The target is the acyl carrier protein of Paenibacillus chitinolyticus.

Target sequence: MGSEQVAAAVRDILGRIKRLDKPVEPDRNLIEYGYDSMNIMQLIVDLEIHFGIAFPEEQLLTSNFSTIDSIVSLIEAGLNK

Starting antibody Fv, numbered sequentially along each chain: VH: QVQLQQSDAELVKPGASVKISCKASGYTFNNYQMHWAKQKPEQGLEWIGYIYLSSGDTKYNEKFKGKATLTADKSSSTAYMQLNSLTSEDSAVYFCKRGLVEHWGQGTTLTVSS VL: DIQMTQSPASLSVSVGETVTITCRASENIEGSIAWYQQKQGKSPQLLVYAASTLADGVPSRFSGSGSGTQYSLKINSLQSEDFGSYYCQHLISSPRTFGGGTRLEIK

Modelled complex:
């Protein structure tokens, strides 16, 4: 699965968690779009289910899921293990 | 759909060791954690630890270090928990669970009896 | 280690009543909490994660809420199939401790 396909799935999941007025820029912090810590926890669980992966415990900080770019990188690392 | 099948109930004597298995099916190749929990009647659930099936890396609740040893065989998608130096306090139902929140195995009842 | 204090330990209620179960974490868990239902002789099943997100297939009479250190599971208009035990669990770090449980019994 390529990075563009991963990013598309991430955007779809983000949109299901919270209605958005504009697309999320890939390097902008999700906090700027109104995602709070509970939204990020939901995102983490939903990503694990969707991609069939488990994020290492040291990565389960909300700061590690702050941008689409960082989320895509974490997913790609999990898929390649 | 992910299914977790645990090994059958065990009846063992104090001082023995036992190895409980948890086989995952319906999703065969990923990097996920298998968690384990203990449930004694009327004492609720206790988290034991987890293992990454792909790497074998583990994390333990300090309470269970030395009591429990978690291993995995990634080729068969099977996680194992060995319990050592058994006492009556180890009599419980033991569950495996995949990932953060779901899926749970059916439980394995361990009875330690003299 | 983060302790989860769950209350009440047991509750006798009638079908149709509204029930609230609470968990207090010893430190901020940032909504990283799950709620499970366990029927007699069965394994736990997920009801709610991320404090307020219902798991797929869970009836809408269940709801989760809270933030920081205080969290609740609410069951509106209790049904006969809702009797059993309920547990919270925090997911923020190891050890991922459970609350002591709540046994929900028919009155």
């Amino acid at each position: 699965m390529g990075s563009e396909q991963v990013a598309a799935a991430v955007r779809d999941i983000l949109g299901r968690i919270k209605r958005l007025d504009k697309p999320v820029e890939p390097d902008r912090n999700l906090i700027e779009y109104g995602y709070d810590s509970m939204n990020i926890m939901q995102l983490i669980v939903d990503l694990e289910i969707h991609f069939g992966i488990a994020f290492p415990e040291e990565q389960l900080l909300t700061s590690n899921f702050s941008t689409i770019d960082s989320i895509v990188s974490l997913i790609e690392a999990g898929l390649n293990k | 759909q992910v299914q977790l099948q645990q090994s059958d109930a065990e009846l063992v004597k104090p001082g023995a060791s036992v190895k409980i298995s948890c086989k995952a099916s319906g999703y065969t190749f990923n990097n996920y954690q298998m968690h384990w929990a203990k449930q004694k009647p009327e004492q609720g659930l206790e988290w034991i630890g987890y293992i990454y099936l792909s790497s074998g890396d583990t994390k333990y609740n300090e309470k269970f270090k030395g009591k429990a040893t978690l291993t995995a065989d990634k080729s068969s998608s099977t996680a194992y928990m060995q319990l050592n130096s058994l006492t009556s306090e180890d009599s419980a139902v033991y569950f495996c669970k995949r990932g953060l929140v779901e899926h749970w195995g059916q439980g394995t009842t361990l009875t330690v009896s003299s | 280690d983060i302790q989860m204090t769950q209350s009440p330990a047991s509750l006798s209620v009638s079908v149709g009543e509204t029930v609230t179960i609470t968990c207090r974490a010893s430190e901020n868990i940032e909504g990283s909490i799950a709620w499970y239902q366990q029927k007699q002789g069965k394994s736990p099943q997920l009801l709610v994660y991320a404090a307020s997100t219902l798991a797929d297939g869970v009836p809408s009479r269940f709801s989760g809420s809270g933030s920081g250190t205080q969290y609740s599971l609410k069951i509106n208009s209790l049904q006969s199939e809702d009797f059993g035990s309920y547990y919270c669990q925090h997911l923020i770090s190891s050890p991922r401790t459970f609350g002591g449980g709540t046994r929900l019994e028919i009155k």

All the structures and outcomes here are computed predictions, and none has been measured in an experiment.

## Light-chain S32T and R96Y

Suppose the light chain takes S32T and R96Y. Is binding predicted to drop? Yes, sharply. In the parent, the best design so far, Ser32 rests against target Met41 and Arg96 forms a salt bridge with target Glu57. The mutant has no reliable predicted position on the target. Tyrosine cannot replace arginine's positive charge, which is a plausible cause, though threonine's extra methyl may also crowd the methionine.

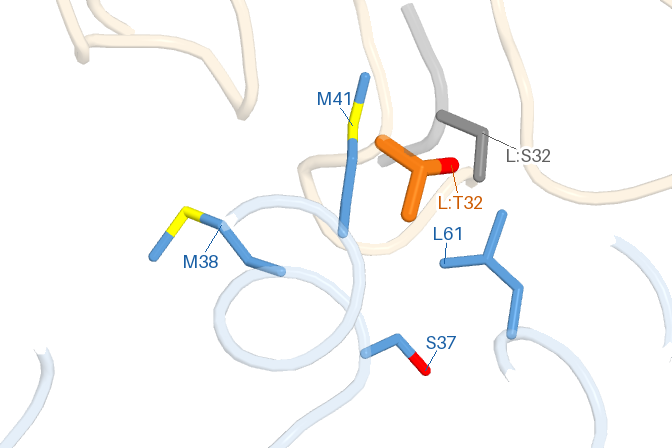
Light-chain S32T near target Ser37, Met38 and Met41, with the old side chain gray, the new one orange and target residues blue. Each close-up shows one of several predicted models, with close polar atoms joined by dashes; the text goes by what most predictions agree on, which may be fewer bonds.

## Heavy-chain Q33E, Y52R, R98N and E102D

How does a mutant with heavy-chain Q33E, Y52R, R98N and E102D stack up against the parent? Far behind in predicted binding, with no convincing complex. The parent's Tyr52 lies against target Ala54 and Pro56 and hydrogen-bonds to the backbone of target Phe55, while the other three residues only graze the surface. Losing that ring is the main suspect, although Q33E also brings a negative charge near target Glu57.

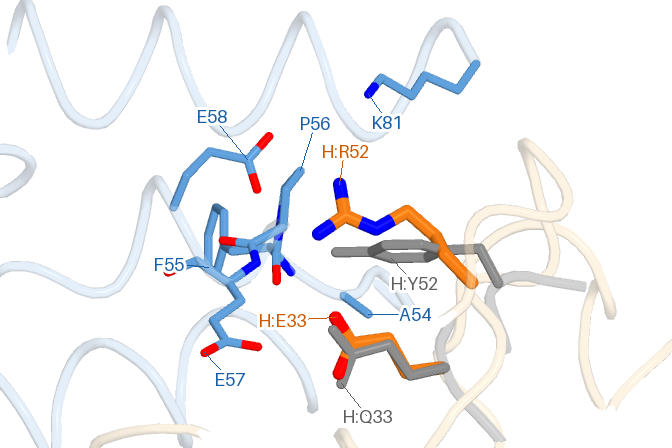
Heavy-chain Y52R and Q33E, overlaid on the parent's pose, near target Ala54, Phe55, Pro56 and Glu57.

## Light-chain S94A and R96Y

What should we expect from light-chain S94A with R96Y? Probably much weaker binding. Both original residues hold target Glu57, Ser94 through backbone and side-chain hydrogen bonds and Arg96 through its salt bridge. The mutant cannot be placed with confidence, but removing a hydroxyl and a positive charge together would likely leave that carboxylate short of partners.

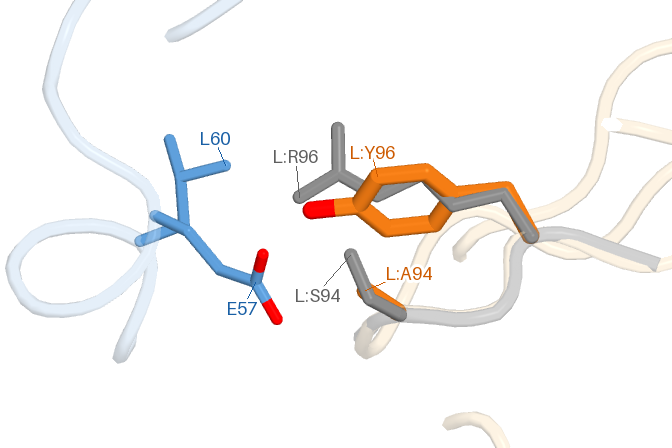
Light-chain S94A and R96Y, overlaid on the parent's pose, beside target Glu57 and Leu60.

## Heavy-chain L100S, light-chain S94R

If heavy-chain L100S and light-chain S94R go in, is binding predicted to fall? Yes, a long way, and no dependable pose remains. The parent's Leu100 leans on target Glu48, a contact that small, polar serine may not reach. Arginine at 94 sounds attractive beside target Glu57, but it may be too long for a spot where serine already hydrogen-bonds. Either substitution could be responsible.

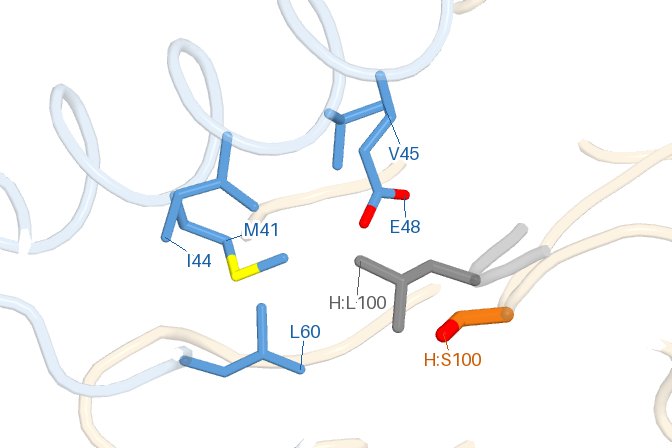
Heavy-chain L100S, overlaid on the parent's pose, near target Ile44, Val45 and Glu48.

## Heavy-chain Y27R, light-chain L91D

How does heavy-chain Y27R with light-chain L91D compare with the parent? Its predicted binding is far poorer, and its placement is uncertain. The contacts explain little: Tyr27 has no stable partner on the target, and Leu91 just brushes target Met41. An aspartate may be costly to bury near methionine, or the new charges may disturb the antibody's loops. The starting design is still the parent.

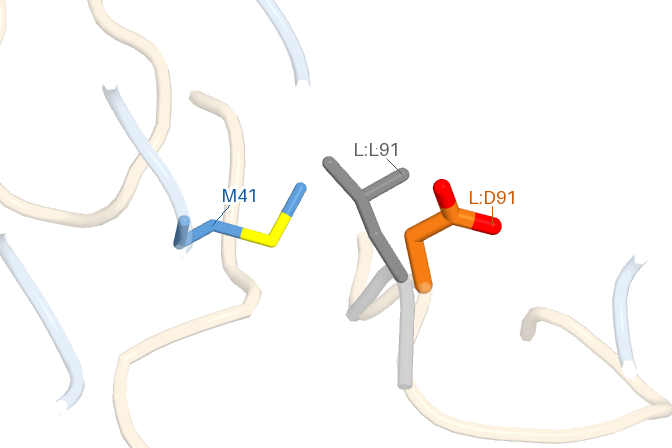
Light-chain L91D, overlaid on the parent's pose, beside target Met41.

## Heavy-chain L53M, S54G and E102A, light-chain S32G

What is the expected outcome of heavy-chain L53M, S54G and E102A plus light-chain S32G? Probably improved binding, so all four carry forward into a new parent.

The contacts do not say why. Heavy-chain positions 53 and 54 have no lasting target contact before or after, and Ala102 gives up a faint touch on target Ile49. Light-chain Gly32 only skims target Met41, where serine sat snugly, and heavy-chain Asn31 loses its backbone hydrogen bond to target Ala54. Perhaps the smaller residues let the loops settle more comfortably.

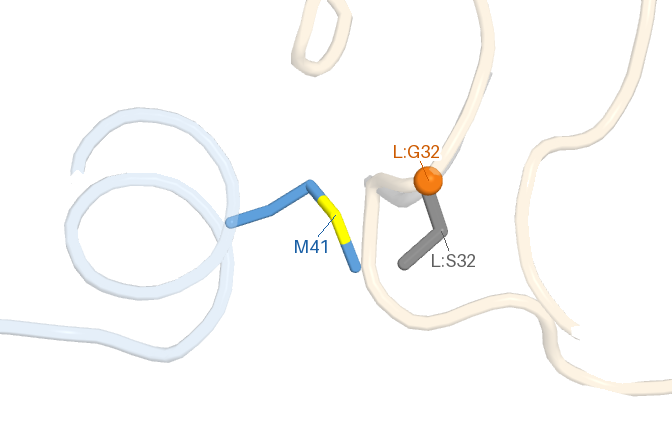
Light-chain S32G beside target Met41.

## Heavy-chain N30T

Assume heavy-chain N30T is introduced alone. Is binding predicted to drop? Yes, steeply. In this parent, Asn30 hydrogen-bonds to the backbone of target Phe51 and sits against target Gly52. Thr30 keeps neither contact, probably because its short, branched side chain cannot reach as the amide does. Heavy-chain Tyr32 and Tyr52 pick up contacts with target Gly52 and Lys81, respectively, but these evidently do not compensate.

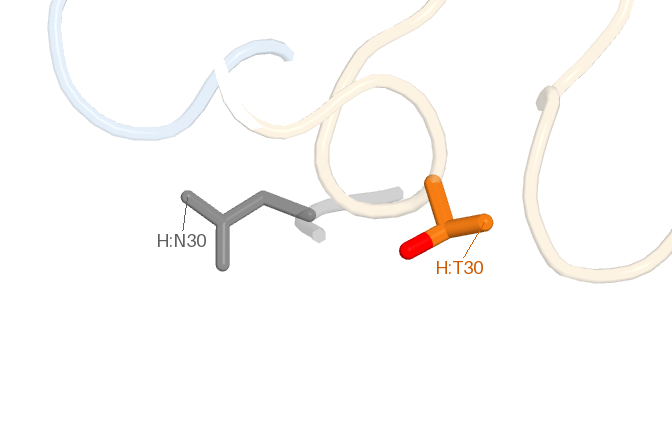
Heavy-chain N30T, with the parent overlaid on the mutant's pose and no target residue near enough to draw.

## Light-chain G31L, G32M, L91V and S93L

Where does a mutant with light-chain G31L, G32M, L91V and S93L stand against the parent? Far behind on predicted binding, without a trustworthy pose. The parent's contacts here are all slight: Gly31 with target Met38 and Met41, Gly32 with target Met41, Leu91 with target Leu60, and Ser93 with target Glu57. Greasy side chains might seem to suit the methionines, but the glycines may leave no room for them.

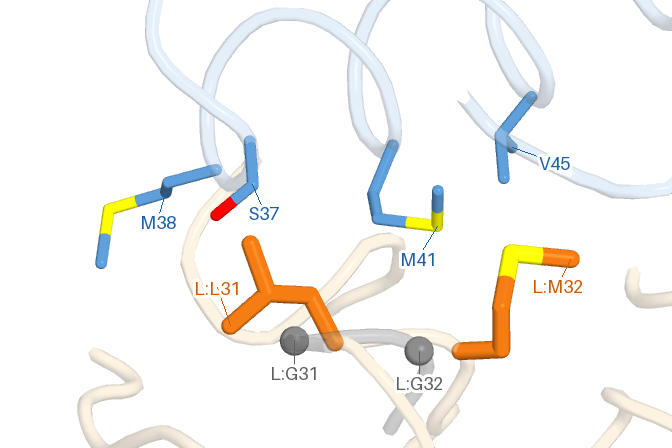
Light-chain G31L and G32M near target Ser37, Met38, Met41 and Val45.

## Heavy-chain N31E and Q33D, light-chain E30L and G32S

What is likely to come of heavy-chain N31E and Q33D with light-chain E30L and G32S? Much weaker predicted binding, and no well-defined complex. In the parent, heavy-chain Asn31 and Gln33 rest on target Lys81 and Ala54, while light-chain Glu30 hydrogen-bonds to target Thr62. Leucine's side chain cannot make that bond, and the new heavy-chain carboxylates may be unwelcome on an acidic target. G32S restores a starting residue, with an effect that cannot be separated from the rest.

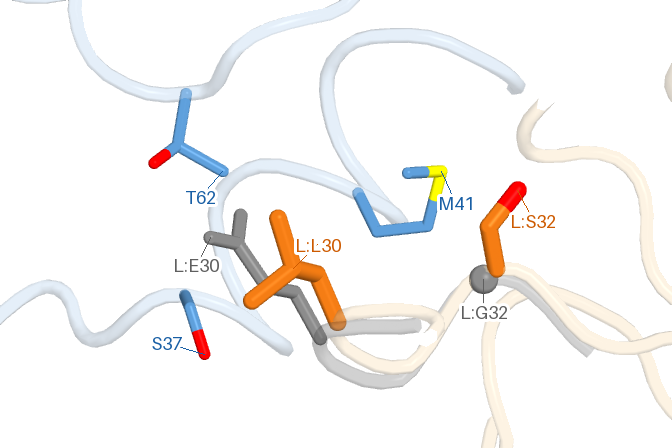
Light-chain E30L and G32S, overlaid on the parent's pose, near target Ser37, Met41 and Thr62.

## Heavy-chain K59E, light-chain A51V, T53N and S94N

Suppose heavy-chain K59E joins light-chain A51V, T53N and S94N. Is binding predicted to fall? Yes, heavily, and the mutant's position is unresolved. The parent's Ala51 meets target Met38, Thr53 hydrogen-bonds to and lies against target Gln42, and Ser94 bonds to target Glu57. Larger replacements could upset these close fits. K59E also turns a positive charge at the edge of target Glu57 into a potentially repulsive one.

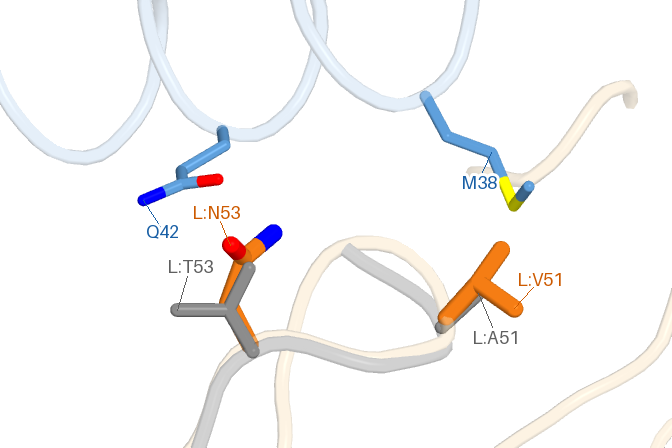
Light-chain T53N and A51V, overlaid on the parent's pose, beside target Met38 and Gln42.

## Heavy-chain N31D, light-chain S93A

How does heavy-chain N31D with light-chain S93A measure up? It trails the parent in predicted binding. Asp31 lies against target Lys81 just as asparagine does, and Ala93 keeps serine's glancing contact with target Glu57, so the contacts leave the decline unexplained. Placing an acid beside a lysine does not guarantee a useful salt bridge.

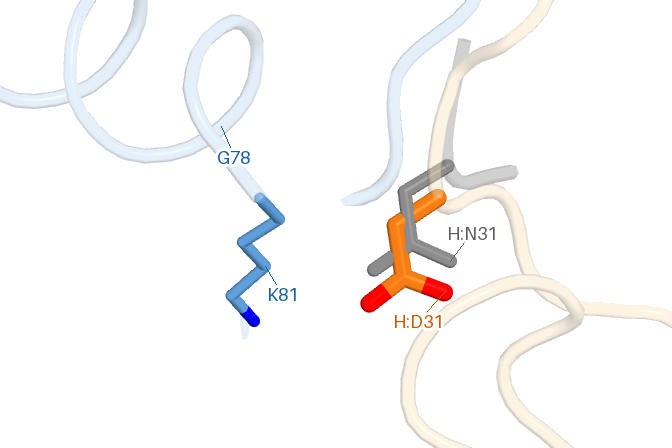
Heavy-chain N31D near target Gly78 and Lys81.

## Light-chain Y49D

What is the expected effect of light-chain Y49D? Probably a large loss of binding. Although it is a framework residue, Tyr49 spreads across target Gln42, Val45 and Asp46 and hydrogen-bonds to that aspartate. The mutant has no credible bound arrangement. A short acid would give up the ring's broad surface and face a like charge, and both effects probably hurt.

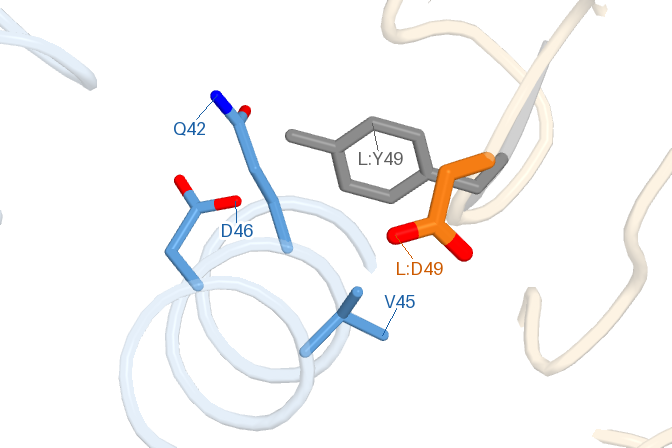
Light-chain Y49D, overlaid on the parent's pose, beside target Gln42, Val45 and Asp46.

## Heavy-chain Y32F, Y52K, R98N and L100P

If the heavy chain takes Y32F, Y52K, R98N and L100P, is binding predicted to drop? Yes, and the pose shifts. Lys52 loses tyrosine's contact with target Ala54 and its hydrogen bond to the target Phe55 backbone. Positions 32 and 98 lose their faint contacts, while Pro100 still meets target Glu48. Heavy-chain Phe29 now reaches target Leu79, but heavy-chain Tyr50 no longer bonds to target Glu57. A looser hold on the target's Ala54 to Glu57 stretch is a reasonable explanation.

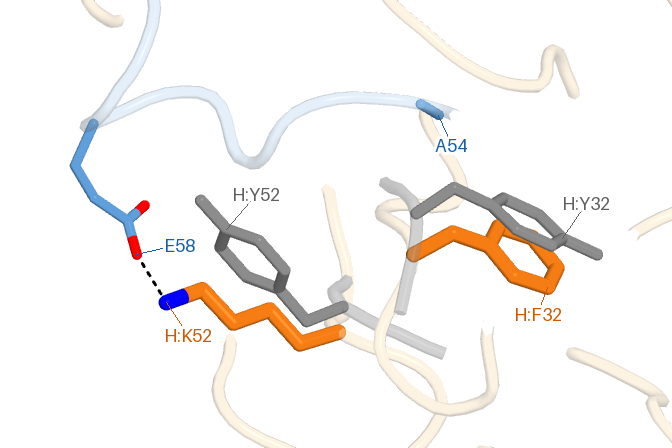
Heavy-chain Y52K and Y32F near target Ala54 and Glu58, with the parent overlaid on the mutant's pose.

## Light-chain I92F

How does light-chain I92F stack up against the parent? Far ahead in predicted binding, and it becomes the new parent. Ile92 only grazes target Met41, Glu57 and Leu60, whereas Phe92 nestles against target Met41, Ile44, Val45 and Leu60. Heavy-chain Leu100 also gains contact with target Val45.

As the only substitution, I92F earns the credit. Its longer, flat side chain appears to cover a hydrophobic patch that isoleucine hardly reaches, shielding nonpolar surface from water.

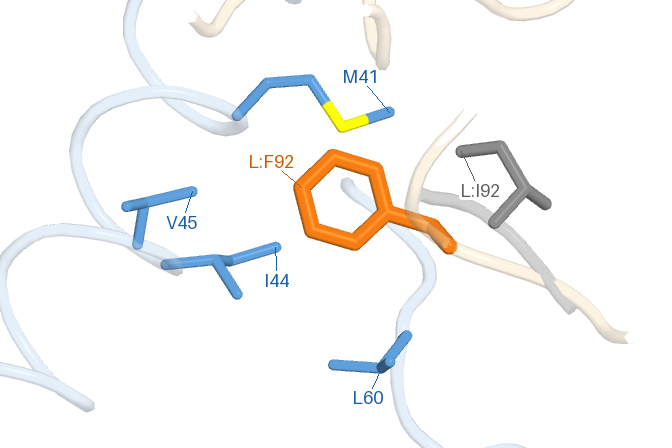
Light-chain I92F among target Met41, Ile44, Val45 and Leu60.

## Heavy-chain Y52F, light-chain I29L, G32E and S93D

What should we expect from heavy-chain Y52F with light-chain I29L, G32E and S93D? Probably greatly diminished binding, with no reliable pose. Phenylalanine could preserve Tyr52's contact with target Ala54, but lacks the hydroxyl that bonds to the target Phe55 backbone. In the parent's light chain, Ile29 and Gly32 skim target Met41 and Ser93 skims target Glu57. The new acids would thus lie near a greasy residue and a like charge, so several causes are plausible.

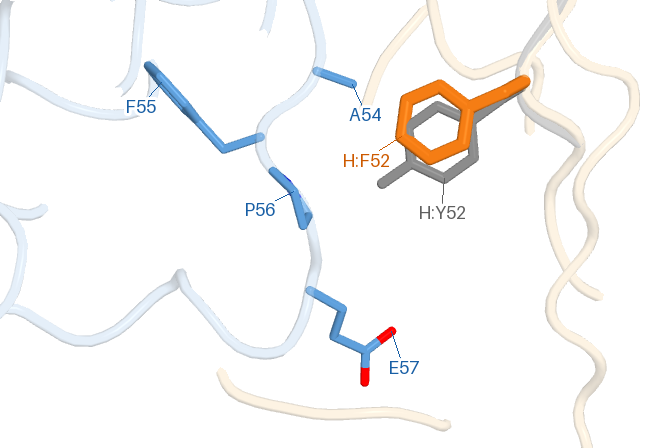
Heavy-chain Y52F, overlaid on the parent's pose, beside target Ala54, Phe55, Pro56 and Glu57.

## Heavy-chain Q33I, light-chain A51G

Assume heavy-chain Q33I and light-chain A51G are introduced. Is binding predicted to drop? No, it is predicted to rise, and both join the parent. Ile33 keeps glutamine's contact with target Ala54, while Gly51 retains only a trace of alanine's contact with target Met38. Heavy-chain Tyr50 now presses against target Glu57, and heavy-chain Tyr52 against target Phe55 and Pro56. Nonpolar isoleucine may suit the target alanine and help seat these rings, though neither substitution is tested alone.

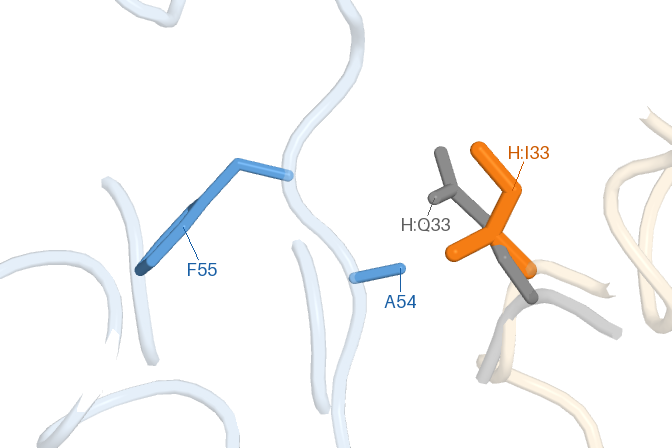
Heavy-chain Q33I beside target Ala54 and Phe55.

## Heavy-chain Y52W, light-chain T53L

How does heavy-chain Y52W with light-chain T53L compare with the parent? It falls far behind in predicted binding. Trp52 still covers target Ala54, Phe55 and Pro56, but loses tyrosine's hydrogen bonds to the target backbone at Phe55 and Glu57. Leu53 likewise touches target Gln42 without threonine's hydrogen bond. Other packing is reshuffled: heavy-chain Val101 gains target Val45, for example, while light-chain Tyr49 loses target Gln42. Bulk seems a poor replacement for well-placed hydroxyls, though the blame cannot be divided.

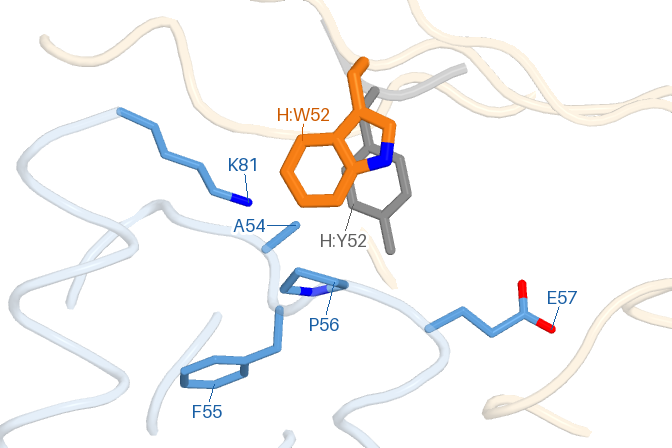
Heavy-chain Y52W near target Ala54, Phe55, Pro56 and Glu57.

## What the predictions favor

The best design overall carries heavy-chain Q33I, L53M, S54G and E102A with light-chain S32G, A51G and I92F. It has a confidently modelled interface and is predicted to bind far better than the start.

Final sequence: VH: QVQLQQSDAELVKPGASVKISCKASGYTFNNYIMHWAKQKPEQGLEWIGYIYMGSGDTKYNEKFKGKATLTADKSSSTAYMQLNSLTSEDSAVYFCKRGLVAHWGQGTTLTVSS VL: DIQMTQSPASLSVSVGETVTITCRASENIEGGIAWYQQKQGKSPQLLVYAGSTLADGVPSRFSGSGSGTQYSLKINSLQSEDFGSYYCQHLFSSPRTFGGGTRLEIK

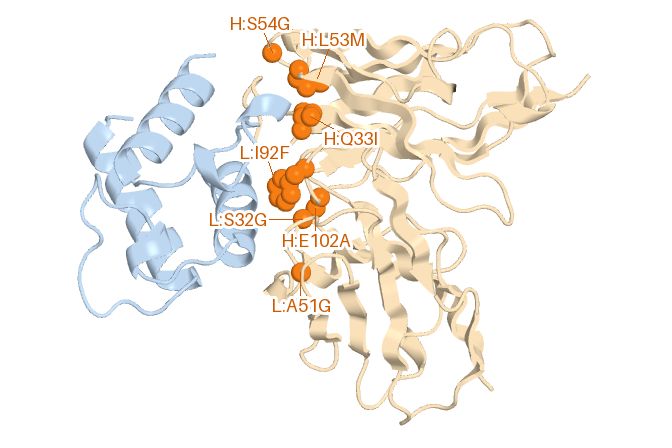
The final complex, with the target pale blue, the binder pale orange and side chains that differ from the start as orange spheres.

The predictions most clearly favor phenylalanine at light-chain 92, covering the target's hydrophobic Met41, Ile44, Val45 and Leu60. Nearby, nonpolar heavy-chain Leu100 meets target Val45 and Glu48, while light-chain Tyr49 and Thr53 combine packing with hydrogen bonds to target Asp46 and Gln42.

Target Glu57 appears to want hydrogen-bond donors and positive charge, supplied by light-chain Ser94 and Arg96 and heavy-chain Tyr50 and Lys59. The target loop just before it suits heavy-chain Tyr52, with both ring and hydroxyl, alongside Ile33. Asparagine is favored over threonine at heavy-chain 30, although it is not among the final design's main contacts.

The predictions argue against stripping those hydroxyls, adding acids near target Asp46 or Glu57, and enlarging the light-chain glycines beside target Met38 and Met41. Most of these warnings come from combined substitutions, so they are less certain than the preferences for heavy-chain Asn30 and light-chain Tyr49 and Phe92.